# A minibinder against a Rap1a immunity protein domain

The starting design is a helical minibinder of 70 residues. It sits against a mostly helical surface of its target, a Rap1a immunity protein domain-containing protein from Acetobacteraceae.

Target sequence: MRALLLALLLVSGGAAAQGPDSTAAILPGCRAHLEGRHDRLEAEGICLGRLAVLLSNLDLIGACPPARPEIRPTLRILVDYMEKRPERWGEPFGRFGAEALRAAWPCPAAGR

Starting sequence: SEVLEAIRELIEILRDEDSLPMFLLREAVERGSSLDTLMDIVSYVIYEIPNPEARRLFAEIKRMYREATQ

Co-folded model of the target and the binder:
């Protein structure tokens, strides 16, 4: 009885990653922005804000763009990467987006 | 809340900005969006709009937000 309750709590904790931070939750606002639709203003703002956080922390996430990235071209990179991988839309947007940016902007090997 | 009042101060600092980031922020505040949503939009505002006073206030807003959610 007590072990089952502890196992349910651990499983519930793991399931928390499928909430409002998931790629599935955020991606529709990203599409709306890229398509020039402003019928989902809050969702659009969430997407653009999450992207801005990634772009303000590129050194932490390990991406090396050649110049300061602009929002719209970078968002296209993220959306294209994520649309090719719909089986992963349960993952947190930030982690999945950071992976996309590392793939687009690989860093050179530090000091050979 | 203290964080919301600081976000309203940020809007006042940027009162002459009429770009998309500021439109989204004003709309989100007017509609009573959650603090988490407001922090996302403020991050977009700060990335797009070069303003040293706004950036200093944003550092304060981030600190207040961390304290309020811990």
């Amino acid at each position: 009885m007590r072990a089952l309750l502890l196992a349910l709590l651990l499983v519930s904790g793991g399931a928390a990653a499928q909430g409002p931070d998931s790629t599935a939750a955020i991606l529709p606002g990203c599409r709306a922005h890229l398509e020039g639709r402003h019928d989902r203003l809050e969702a659009e703002g969430i997407c653009l804000g999450r992207l801005a956080v990634l772009l303000s922390n590129l050194d932490l996430i390990g991406a090396c763009p050649p110049a300061r990235p602009e929002i719209r071209p970078t968002l296209r990179i993220l959306v294209d990467y994520m649309e090719k991988r719909p089986e992963r839309w349960g993952e947190p947007f930030g982690r999945f987006g950071a992976e996309a940016l590392r793939a687009a902007w690989p860093c050179p090997a530090a000091g050979r | 809340s203290e964080v919301l009042e600081a976000i309203r101060e940020l809007i006042e600092i940027l009162r002459d900005e009429d770009s998309l980031p500021m439109f989204l922020l004003r709309e989100a505040v007017e509609r009573g969006s959650s603090l988490d949503t407001l922090m996302d939009i403020v991050s977009y505002v700060i990335y797009e709009i070069p303003n040293p006073e706004a950036r200093r206030l944003f550092a304060e807003i981030k600190r207040m937000y961390r304290e309020a959610t811990q």

All structures and outcomes here are predictions from a structural model, plausible but untested by experiment.

The binder's helix 3 supplies most of the interface. Thr37 rests against target Glu42 and Ile46, Asp40 forms a salt bridge with target Arg50, and Ile41 covers target Gly45. Tyr44 meets target Leu48 and Ile71, while Tyr47 and Glu48 reach the target loop that carries Ile71. From helix 2, Phe23 and Leu24 lean on target Leu41, and Ser33, in the connecting loop, hydrogen-bonds to target Glu42.

Each variant is made from the baseline, the best design so far, and compared with it. Residues belong to the binder unless identified as the target's.

## Helix 2 and the edge of the site

The Arg8Leu and Leu20Phe variant is predicted to bind the target better. Leu20 only grazes target His33 and Glu44, whereas Phe20 lies against target His38, Leu41 and Glu44. Asp40 also gains contact with target Ile46. The broader ring plausibly covers this edge more fully, but Arg8Leu, in helix 1 and without lasting target contact, may contribute too. Both replacements enter the baseline.

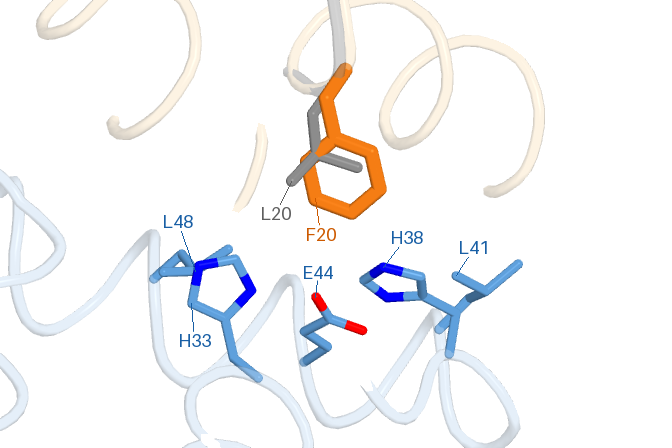
Leu20Phe near target His33, His38, Leu41 and Glu44, with the old side chain gray, the new one orange and target residues blue. Only one of the repeated predictions is pictured each time, with dashes for its possible hydrogen bonds; the text counts only contacts that most of the models share.

## Helix 3 and the helices around it

Tyr44Met is expected to be highly detrimental to binding. The tyrosine spans target Leu48 and Ile71, and with methionine the binder has no reliable placement. A flexible chain is probably a poor substitute for a broad, rigid ring here. Tyr44 stays.

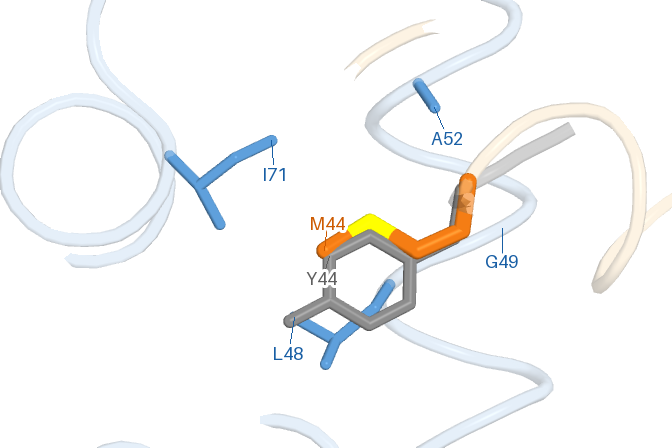
Tyr44Met beside target Leu48, Gly49, Ala52 and Ile71.

With Asp40Phe and Tyr44Met in place, predicted binding falls sharply. Phenylalanine cannot reproduce the salt bridge from Asp40 to target Arg50, and the complex is again uncertain. Since Tyr44Met is already very damaging alone, the cost of Asp40Phe is unknown. Neither is kept.

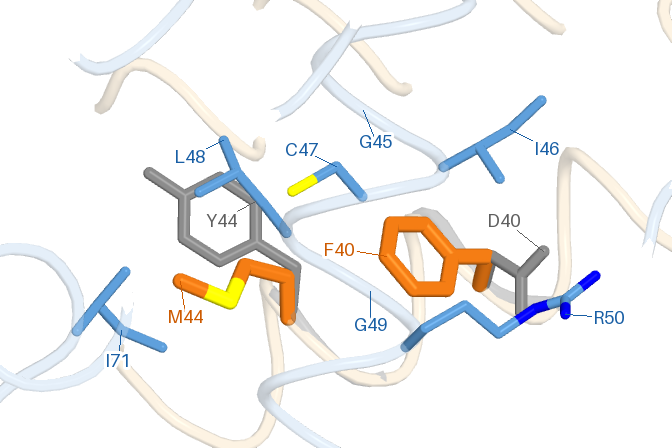
Asp40Phe and Tyr44Met overlaid on the baseline pose, near target Ile46, Leu48, Arg50 and Ile71.

The modelled grip of the Pro21Ala and Met64Leu variant tightens. Neither position, in helices 2 and 4 respectively, holds onto the target before or after, so contacts do not explain the gain. Alanine generally suits a helix better than proline, and the pair may support the binder's own fold. Both are carried forward.

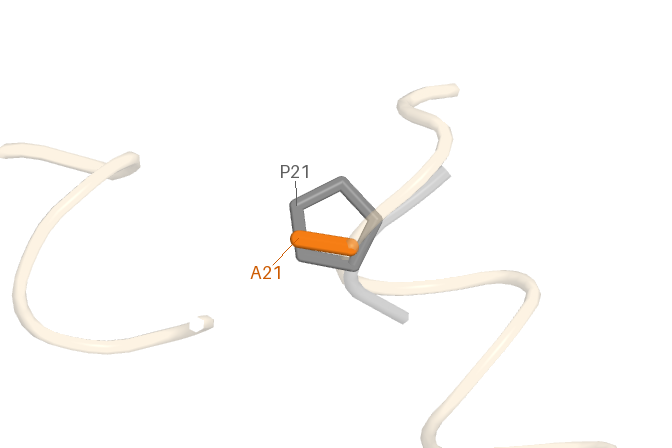
Pro21Ala, with no target residue close enough to be drawn.

The binder with Tyr47Trp is a much weaker predicted hit than the baseline. Tyr47 nestles among target Ala52, Leu55, Arg68 and Ile71. Its backbone hydrogen-bonds to target Arg68, and its hydroxyl to the backbone of target Pro69. Tryptophan preserves most of this but touches that proline without bonding to it, and binder Arg55 comes near the similarly charged target Arg68. Either change may hurt in this background. Tyr47 is retained.

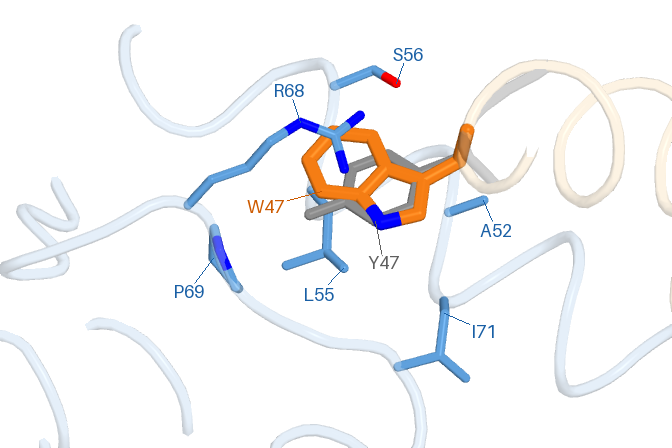
Tyr47Trp among target Ala52, Leu55, Arg68, Pro69 and Ile71.

Once Ser43Phe and Glu48Leu are introduced, binding is expected to decrease greatly. Ser43 skims target Gly49, Ala52 and Val53, and phenylalanine presses on that valine. Leu48 loses the contact Glu48 makes with target Ile71, although Phe20 and Glu27 gain contact with target Leu41. Crowding at position 43 or the lost loop contact could be responsible. The pair is dropped.

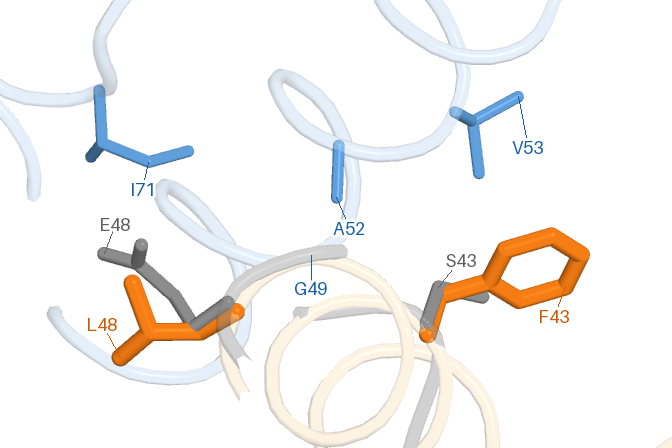
Ser43Phe and Glu48Leu with target Gly49, Ala52, Val53 and Ile71.

## The start of helix 3 and its neighbors

The Thr37His and Ile41Gln variant is predicted to bind far worse. The original residues fit against target Glu42, Gly45 and Ile46, and the variant cannot be placed with confidence. A bulkier ring and a polar amide may both fit poorly where the helices approach closely. The baseline stands.

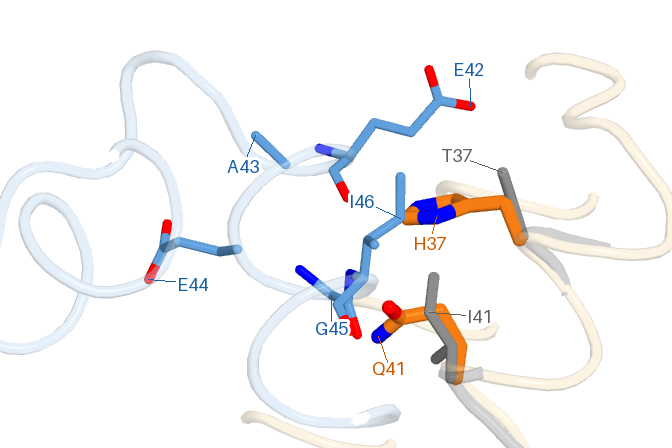
Thr37His and Ile41Gln overlaid on the baseline pose, near target Glu42, Gly45 and Ile46.

Ile41Thr alone is computed to be strongly detrimental to binding. Ile41 covers target Gly45, whose lack of a side chain leaves room for a hydrophobic partner. Threonine is branched like isoleucine but smaller and polar, and no dependable pose emerges. This suggests that the spot needs a nonpolar cover, and Ile41 stays.

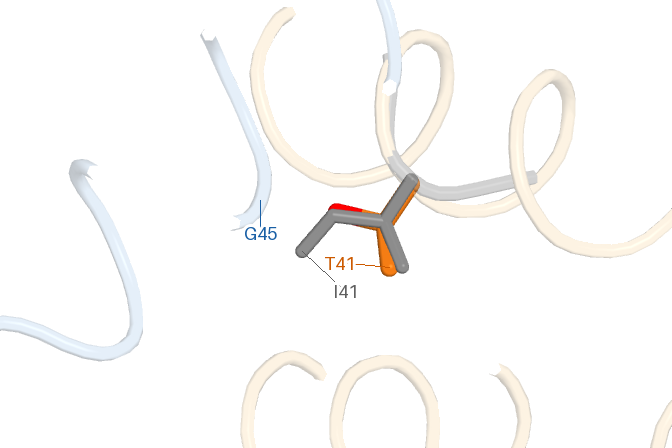
Ile41Thr overlaid on the baseline pose, opposite target Gly45.

With Ser33Lys and Asp40Trp in place, modelled binding falls steeply. The replacements remove the serine that bonds to target Glu42 and the aspartate that pairs with target Arg50. Lysine could in principle attract the glutamate, but the binder's position is too uncertain to show new contacts or to assign blame. Neither is adopted.

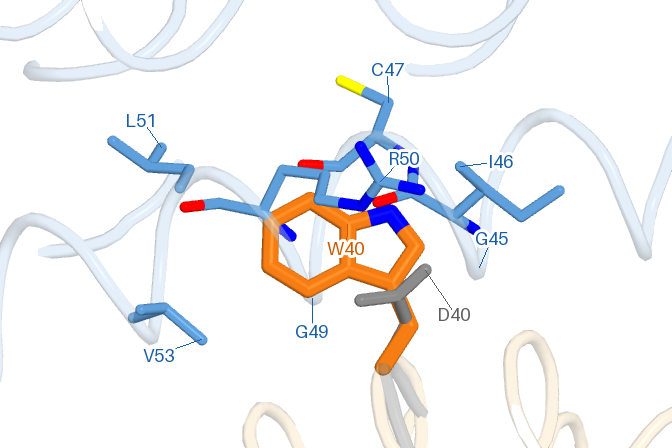
Asp40Trp overlaid on the baseline pose, near target Ile46, Gly49, Arg50 and Val53.

The predicted grip of the Phe20His and Tyr44Lys variant loosens greatly. In the baseline, Phe20 meets target His33, His38 and Glu44, while Tyr44 covers target Leu48 and Ile71. The variant has no convincing placement. Putting a charge on the hydrophobic patch under position 44 is a plausible cause, though this variant does not isolate it. Both are discarded.

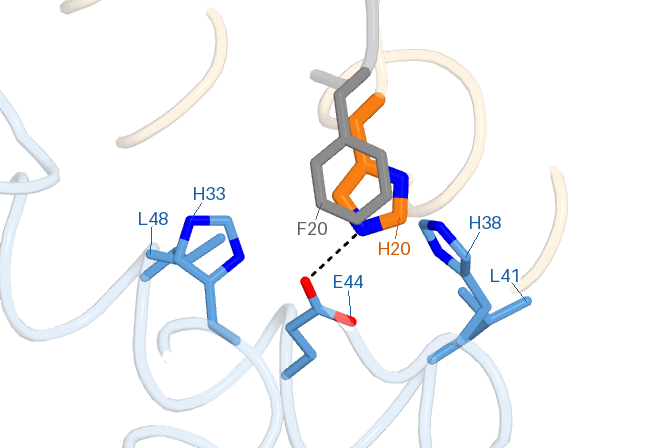
Phe20His near target His33, His38, Leu41 and Glu44.

The binder with Phe23Met and Asp40Gln is computed to be a far weaker hit. It gives up the ring against target Leu41 and the negative charge facing target Arg50, and its pose is unresolved. Every replacement of Asp40 so far removes that charge, which hints that the salt bridge matters, but each comes with another change. The baseline is unchanged.

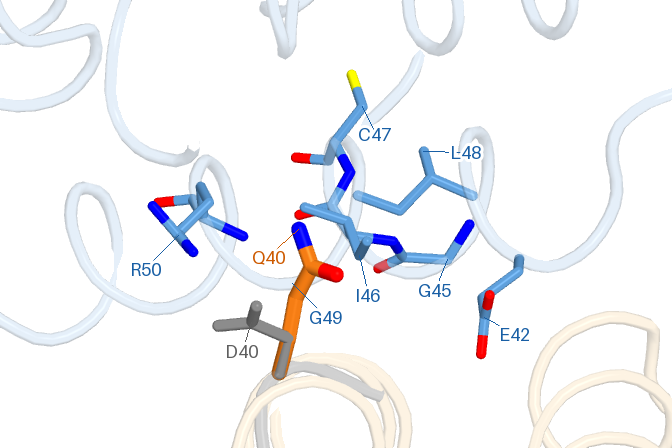
Asp40Gln overlaid on the baseline pose, near target Ile46, Gly49 and Arg50.

## The margins of helices 2 and 3

Once Glu27Asn is introduced, binding is expected to increase. Both side chains merely brush target Leu41 from helix 2, so the contacts offer no explanation for the benefit of the shorter, neutral residue. Asn27 joins the baseline.

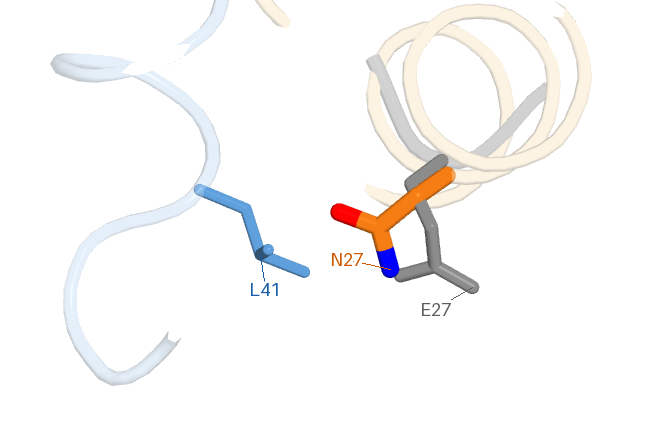
Glu27Asn beside target Leu41.

The Glu17Asp and Ser43Ala variant is predicted to bind better. Loop position 17 has no persistent target contact in either form. Ala43 skims target Gly49, Ala52 and Val53 just as serine does, and Phe20 regains contact with target Leu41. A small nonpolar group may suit this close, nonpolar surface, although the credit cannot be divided. Both are kept.

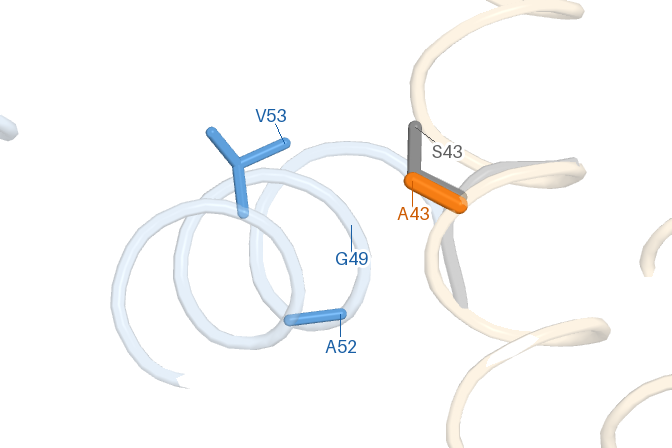
Ser43Ala facing target Gly49, Ala52 and Val53.

## The target loop and the helix 2 flank

Tyr47Phe is expected to be very detrimental to binding. Only a hydroxyl is removed, and the ring still meets target Ala52, Leu55 and Ile71. Yet the hydrogen bonds to target Pro69 and Arg68 disappear, and Glu48 parts from target Ile71. The hydroxyl appears to help hold this end of helix 3 against the loop. Tyr47 stays.

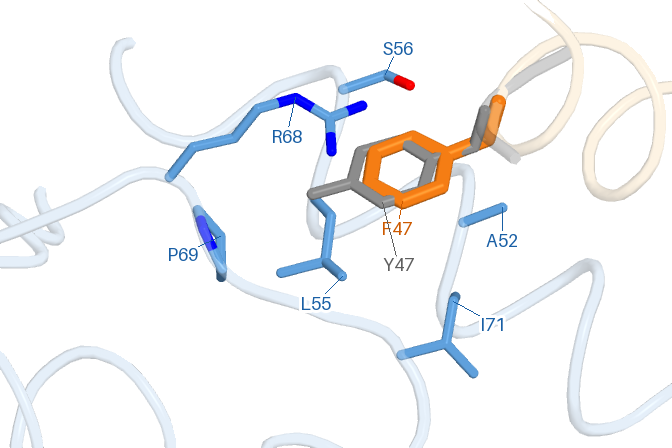
Tyr47Phe among target Ala52, Leu55, Arg68, Pro69 and Ile71.

With Phe23Arg and Asn27Glu in place, predicted binding stays about level. Position 23 lets go of target Leu41 while Glu27 settles against it, and Phe20 loses contact with target Glu44. One helix 2 residue may be standing in for another. The pair is not carried forward.

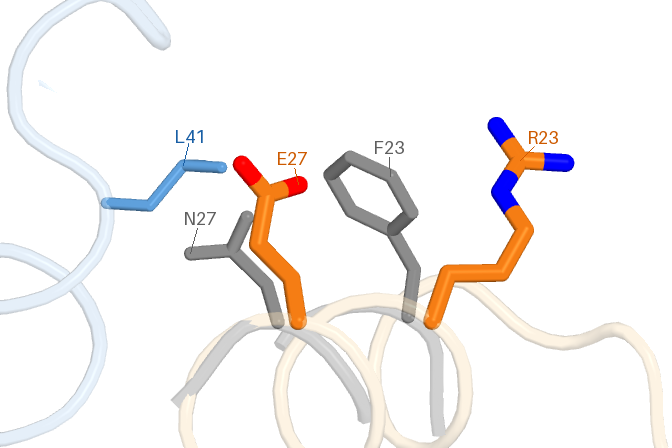
Phe23Arg and Asn27Glu around target Leu41.

The modelled grip of the Phe20His and Tyr47Trp variant neither tightens nor loosens appreciably. Trp47 again bonds to target Arg68 but not to target Pro69. His20 trades the wider contacts of phenylalanine for a hydrogen bond to target Glu44, which Leu24 now also touches. These gains may offset the tryptophan, but the baseline has also changed since Tyr47Trp was tried alone. The bond to the proline therefore seems dispensable in some settings. The baseline remains.

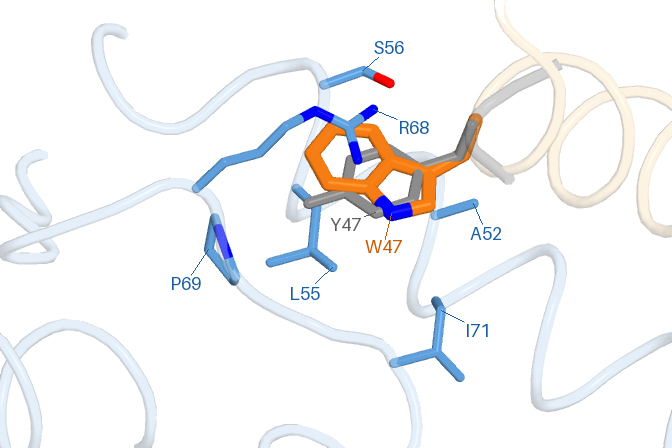
Tyr47Trp beside target Ala52, Leu55, Arg68, Pro69 and Ile71.

The binder with Asn27Ile and Tyr47Ile is a much weaker predicted hit. Position 27 still only grazes target Leu41. Ile47 touches target Ala52 and Leu55 but misses the loop entirely, and Glu48 also loses target Ile71. The short reach of Ile47 is the likelier cause. Neither is kept.

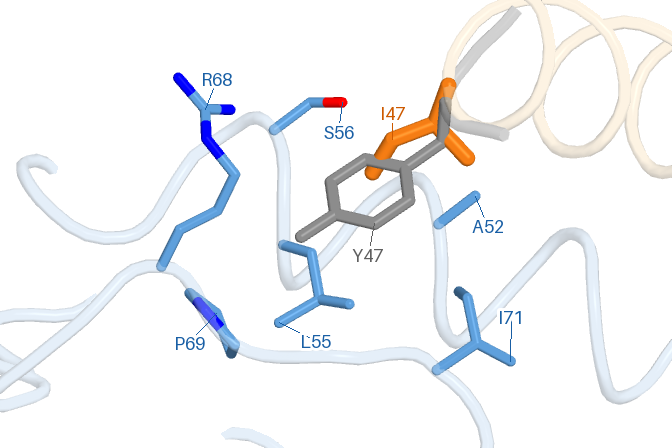
Tyr47Ile with target Ala52, Leu55, Arg68, Pro69 and Ile71.

Once Ile41His and Tyr47Met are introduced, binding is expected to decrease sharply. His41 stays over target Gly45 and adds target Glu42, but Met47 retains only target Ala52 and Leu55. Phe20 separates from target Leu41, and Glu48 from target Ile71. Release of the loop and a more polar residue at position 41 could both contribute. The pair is set aside.

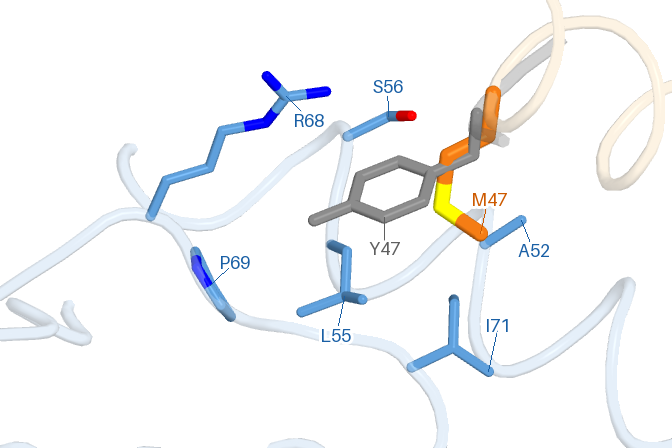
Tyr47Met with target Ala52, Leu55, Arg68, Pro69 and Ile71.

## The whole interface

The best design carries Arg8Leu, Glu17Asp, Leu20Phe, Pro21Ala, Glu27Asn, Ser43Ala and Met64Leu. It is predicted to bind far better than the start, with a confidently modelled interface in which Thr37 also hydrogen-bonds to target Glu42.

Final sequence: SEVLEAILELIEILRDDDSFAMFLLRNAVERGSSLDTLMDIVAYVIYEIPNPEARRLFAEIKRLYREATQ

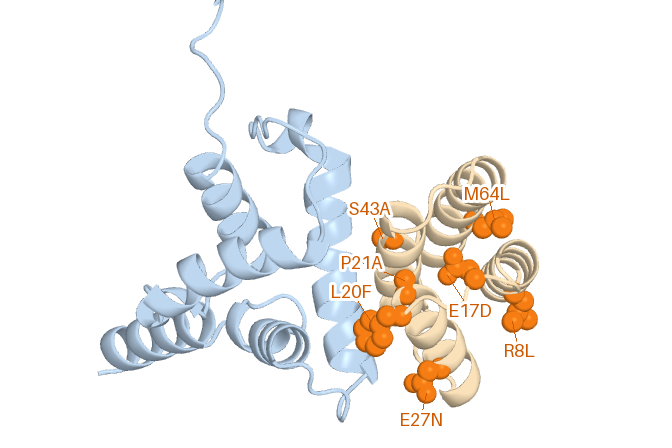
The final complex, with the target pale blue, the binder pale orange and side chains that differ from the start as orange spheres.

The predictions favor preserving the central face of helix 3. Single replacements give the clearest support for hydrophobic Ile41 over target Gly45, aromatic Tyr44 across target Leu48 and Ile71, and Tyr47, whose ring and hydroxyl together engage the target loop. Paired replacements suggest, less firmly, keeping a negative charge at position 40 for target Arg50 and small hydrogen-bonding residues at positions 33 and 37 for target Glu42.

The margins allow more freedom. The favored design has phenylalanine at position 20, asparagine at 27 and a small alanine at 43, and helix 2 appears able to meet target Leu41 in more than one way. The predictions argue against polar residues at position 41, flexible nonaromatic chains at 44, side chains at 47 that let go of the loop and, more tentatively, bulk at 43.